# Tuning a minibinder against a bacterial DNA alkylation repair protein

The target, a bacterial DNA alkylation repair protein or possibly one domain of it: MDRKQNSTVIEKMVTYDNGLISEDHNFNEDTLSDWVLEACEFAFDHFKEKDNSEMLNYAFEYRINTVALRLMMGLKKVYPQLKSSKKVSDTILSLIENEKYADGRRSFILTLWENKLDTQFIEIIQKHISFWENPLFASVIVLGLTKRRIAGFAPQVRAALEQFTDKRGLHLTIRKSCQKYLTDEPKYKHFSVFLERDGSRRKKP

The starting binder, 78 residues long: DIFFLIEFHILTLEYAVEEINKHKNDKKKEVIEFLAKDNVDVIQYLFKSDGIKAKVKAKLSKDEDGDYEVKITIKIEK

The site is mostly helical. It includes the target's stretch from M55 to K77, with R3, I10, R106, L110, V140 and T173 among the residues around it. All structures here are computed, and so is every verdict on whether binding rises, falls or holds.

Each step mutates the parent, meaning the best binder so far. The first parent is the starting design, which has no reliably modelled position on the target.

## The binder's two helices

Q: What does Y15E do in helix 1?

A: Predicted binding is unchanged, and the parent stays. E15 forms a salt bridge with target R106 but sits near the like-charged E61, so attraction and repulsion may cancel.

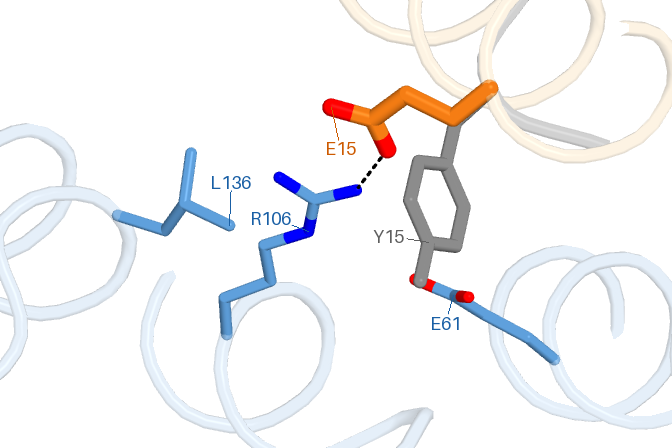
Y15E beside target E61, R106 and L136, with the old side chain gray, the new one orange and target residues blue. Throughout, dashed lines are the polar contacts of just the one model drawn; some don't hold up in repeat predictions, and the text doesn't count them.

Q: What about H9Q/H23V, in helix 1 and the following loop?

A: The pair is predicted to be harmless, but is not adopted. The binder's placement remains uncertain, leaving no contacts to interpret.

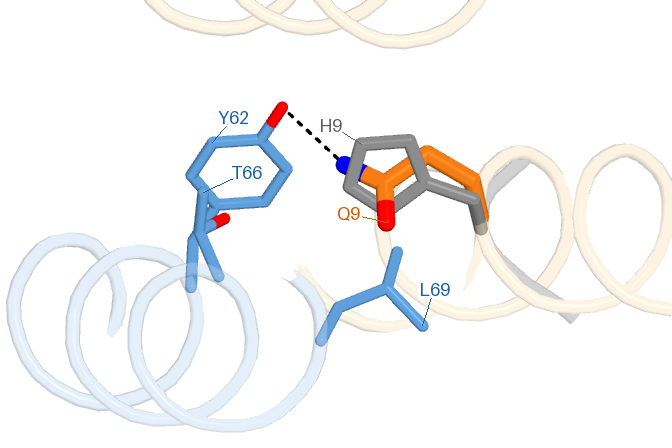
H9Q with target Y62, T66 and L69.

Q: How does E19K/D38E/Y45D fare across both helices?

A: It outperforms in silico and becomes the parent. The binder now settles into place: K19 lies against target Y58, D45 meets M73, and E38 forms a salt bridge with R63 despite the nearby D17. Glutamate's longer reach may help, but no mutation can be credited alone.

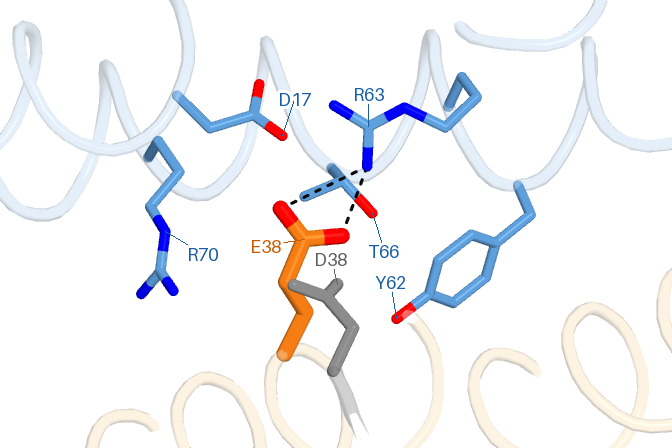
D38E among target D17, Y62, R63, T66 and R70.

Q: What happens with L13M in helix 1?

A: Predicted binding holds steady, so the parent remains. Leucine only grazes target Y62, whereas the flexible methionine rests on it. Binder N39 loses its own packing on that ring, which may even things out.

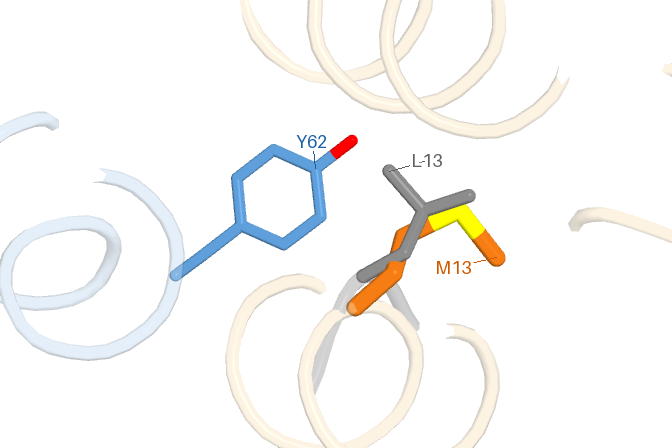
L13M next to target Y62.

## Helix 1's start and the length of helix 2

Q: Does F8Y/K27F/S49F change anything?

A: The trio is predicted to be harmless and is left behind. Position 8 moves from target L136 to R106, with a hydrogen bond to S107. Position 27 trades a faint touch on M55 for N6, and F49 spreads over I21, M73, K77 and V78, where serine merely brushed K76. Binder E30 gains a salt bridge to target R3, but binder T12 loses its hydrogen bond to R106 and N39 its packing on Y62, perhaps offsetting the gains.

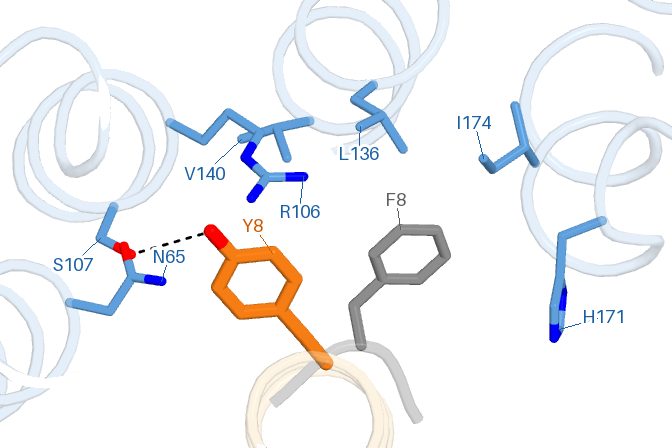
F8Y with target residues including R106, S107, L136 and V140.

Q: Where does F4V/V31L lead?

A: The pair is predicted to boost binding and is carried forward. V4 keeps phenylalanine's contact with target L143 but gives up T173, which now hydrogen-bonds to binder E7. In helix 2, the longer L31 covers target L56 as well as M55. Either a trimmer position 4 or fuller hydrophobic packing at 31 could be responsible.

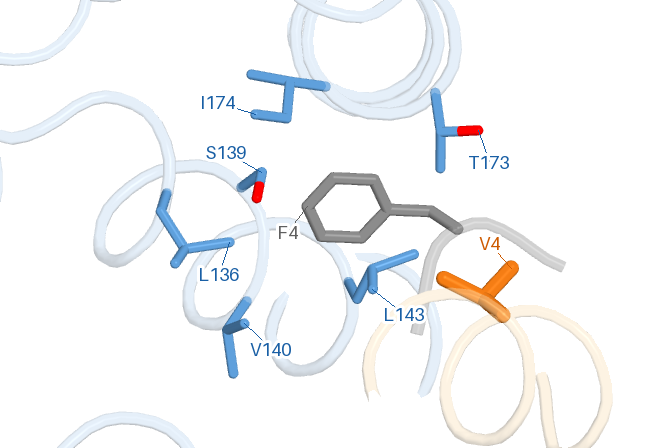
F4V near target V140, L143, T173 and I174.

Q: What does L46F do in helix 2?

A: Predicted binding is unchanged, and leucine stays. The ring extends the contact from target M73 to L69 and M72, but covering more surface brings no evident benefit.

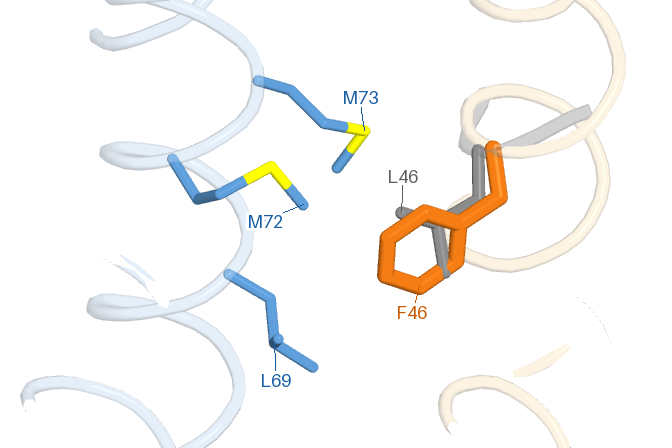
L46F against target L69, M72 and M73.

Q: And L5R/L46I?

A: This pair is predicted to be severely harmful and is dropped. In the parent, L5 rests on target L110, W113 and E114, and L46 on M73. After the change, the binder can no longer be placed reliably. A charge on a largely hydrophobic patch is a plausible cause, though isoleucine's branching at 46 may contribute.

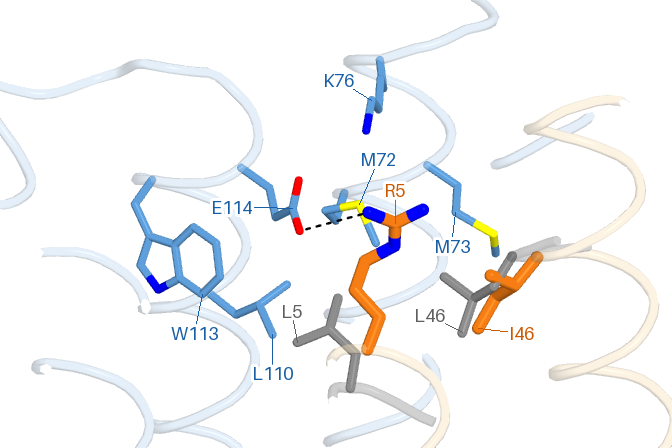
L5R/L46I with target M72, M73, K76, L110, W113 and E114.

Q: How does I2V/L5I compare?

A: Predicted binding is improved, giving a new parent. Position 2 has no lasting target contact either way, and I5 retains only target L110. Binder S49 also loses a backbone hydrogen bond to target K77, and binder D50 approaches the like-charged E114. These contacts do not explain the gain.

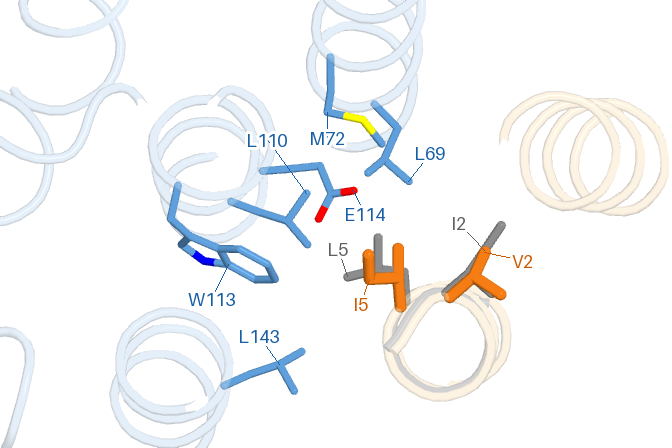
L5I/I2V with target residues including L110, W113 and E114.

## Along the target's Y58 to K77 stretch

Q: What comes of F34Y in helix 2?

A: It underperforms in silico and is set aside. Phenylalanine lies against target I10, V14 and R63, and tyrosine keeps only I10 and R63. The ring's added hydroxyl may be awkward to accommodate, though the contacts leave the cause open.

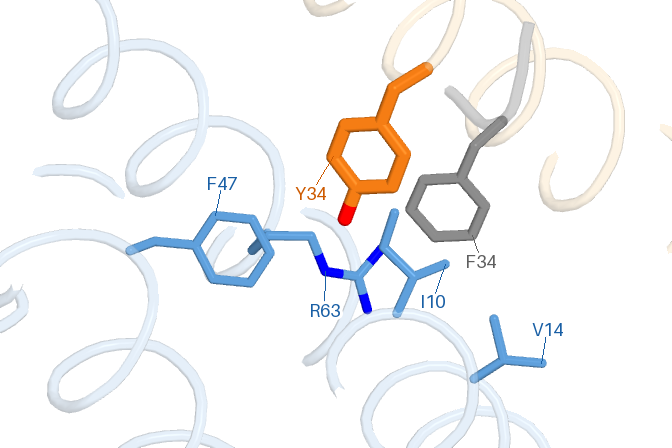
F34Y beside target I10, V14, F47 and R63.

Q: What is the effect of T12L in helix 1?

A: It is predicted to diminish binding, so threonine stays. Leucine keeps the packing on target E61 and Y62 and adds N65, but cannot make threonine's hydrogen bond to R106. Binder F8 also slips off target L136 and V140, and binder L31 off L56. A small hydroxyl-bearing residue seems to suit this polar spot better.

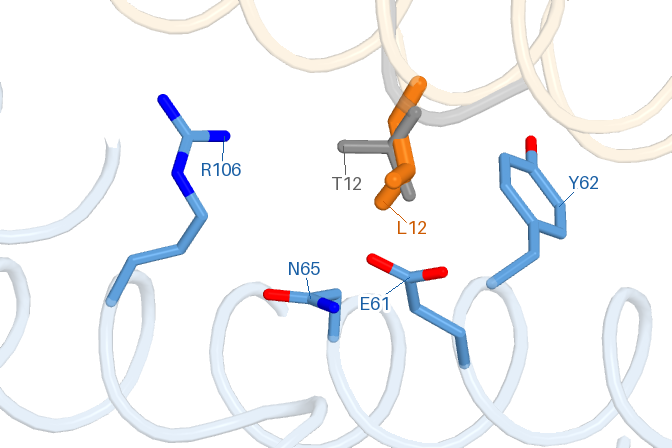
T12L among target E61, Y62, N65 and R106.

Q: What about S49V, late in helix 2?

A: The mutation is predicted to be helpful and joins the parent. Serine only skims target K76 and K77, while valine nestles against both and against M73. Lysine has a long hydrocarbon stem beneath its charge, which probably makes a good partner for valine's methyl groups.

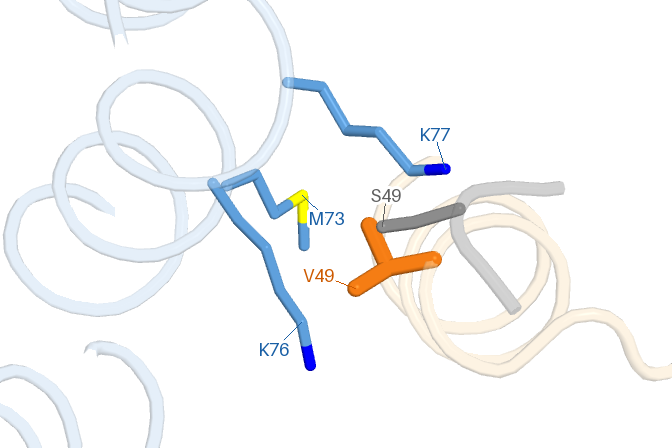
S49V against target M73, K76 and K77.

Q: How does V42Q fare, midway along helix 2?

A: Predicted binding is sharply reduced, and valine is kept. V42 lightly touches target T66, L69, R70 and M73, and glutamine retains just T66 and R70. Binder F8, H9 and L31 lose packing on target T173, T66 and L56, respectively. A longer, polar side chain may disturb how the whole binder sits.

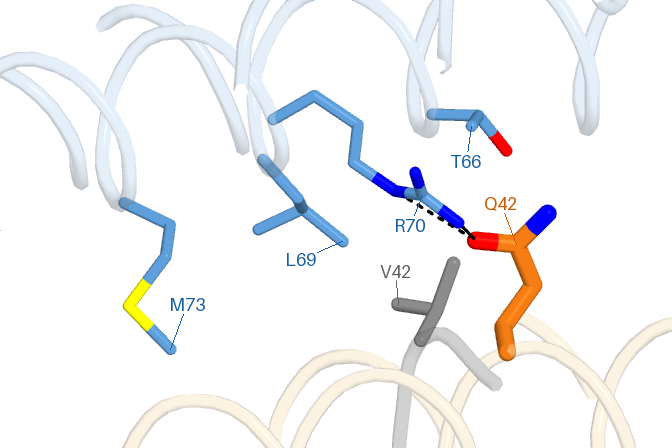
V42Q facing target T66, L69, R70 and M73.

Q: What follows from A16G in helix 1?

A: It underperforms badly in silico and is discarded. Alanine brushes target Y58 and A59, and glycine only Y58. Binder H9 again loses target T66, and L31 loses L56. Glycine tends to destabilize helices, which may matter more than the small contact it removes.

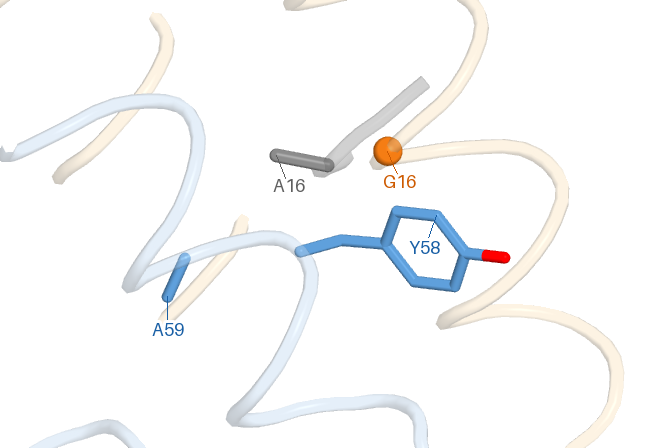
A16G near target Y58 and A59.

Q: What does F34E do?

A: Predicted binding is improved, and this becomes the parent. The ring's packing on target I10 and V14 gives way to a slight touch on I10. Binder H23 gains target S53, while binder I20 leaves Y58. Since both tyrosine and glutamate give up V14, that loss alone cannot explain their opposite outcomes. An acid may suit the neighborhood of target R63, but no salt bridge from E34 appears.

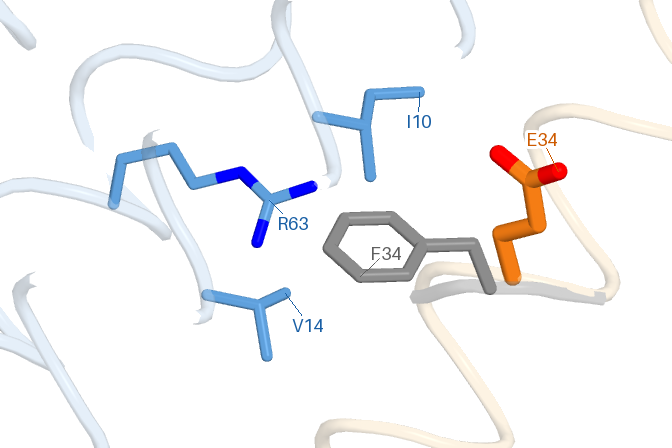
F34E beside target I10, V14 and R63.

## The patches around target L143 and M73

Q: How does V4F/F8Y perform?

A: The pair is predicted to be harmful and is not kept. Position 4 meets target L143 either way. F8 sits among target L136, V140, T173 and I174, whereas Y8 touches only V140 and L143, and binder L13 loses target Y62. Crowding between the two rings could be the cause. F8Y also appeared in a harmless combination with F4 present, so any penalty seems to depend on context.

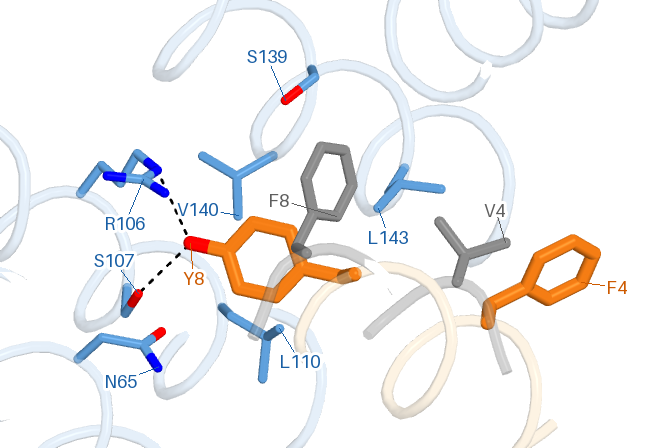
F8Y/V4F with target residues including R106, V140 and L143.

Q: What does L46F do in the current parent?

A: This time it is predicted to diminish binding, and leucine remains. The ring adds target M72 to M73, and binder T12 gains N65. However, binder L35 loses target A59, and binder N39 loses its hydrogen bond to Y62. Bulk that was tolerated earlier may now shift helix 2, perhaps because V49 also occupies M73.

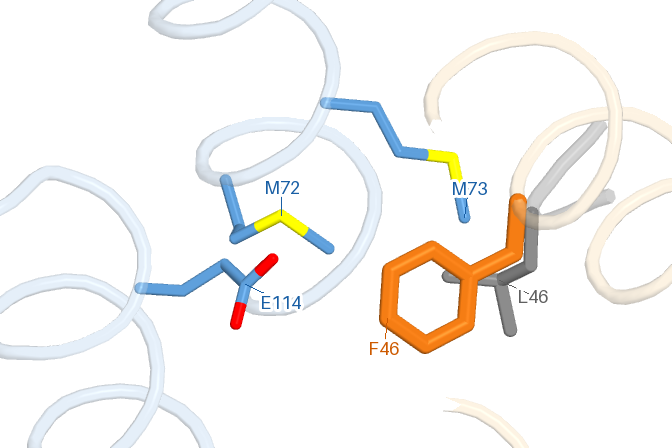
L46F with target M72, M73 and E114.

## The interface as a whole

The best design carries E19K/D38E/Y45D, F4V/V31L, I2V/L5I, S49V and F34E. It far outperforms the start in silico, and its interface is modelled with confidence.

Its sequence: DVFVIIEFHILTLEYAVEKINKHKNDKKKELIEELAKENVDVIQDLFKVDGIKAKVKAKLSKDEDGDYEVKITIKIEK

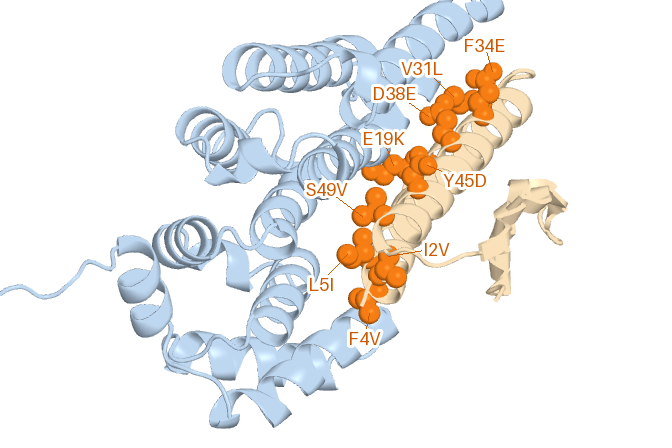
The final complex, with the target pale blue, the binder pale orange and side chains that differ from the start as orange spheres.

The predictions favor modestly sized hydrophobic side chains along both helices. In helix 1, binder V4 meets target L143, I5 meets L110, and F8 fills the patch around L136, V140 and I174. In helix 2, binder L31 covers target M55 and L56, while L46 and V49 share M73. Binder A16 and V42 appear important despite their light contacts.

They also favor polar groups with matching partners. Binder T12 hydrogen-bonds to target R106, and binder E7, H9, H23 and N39 to target T173, T66, Y58 and Y62, respectively. Acids at binder positions 30, 38, 45 and 50 pair with target R3, R63, R70 and K76, though none is tested alone. At position 34, glutamate is preferred over either aromatic residue tried.

The predictions argue against leucine at 12, glycine at 16, tyrosine at 34, glutamine at 42 and, in the final setting, phenylalanine at 46. L5R/L46I and V4F/F8Y are disfavored as pairs. On this target, a side chain that touches more does not reliably improve predicted binding.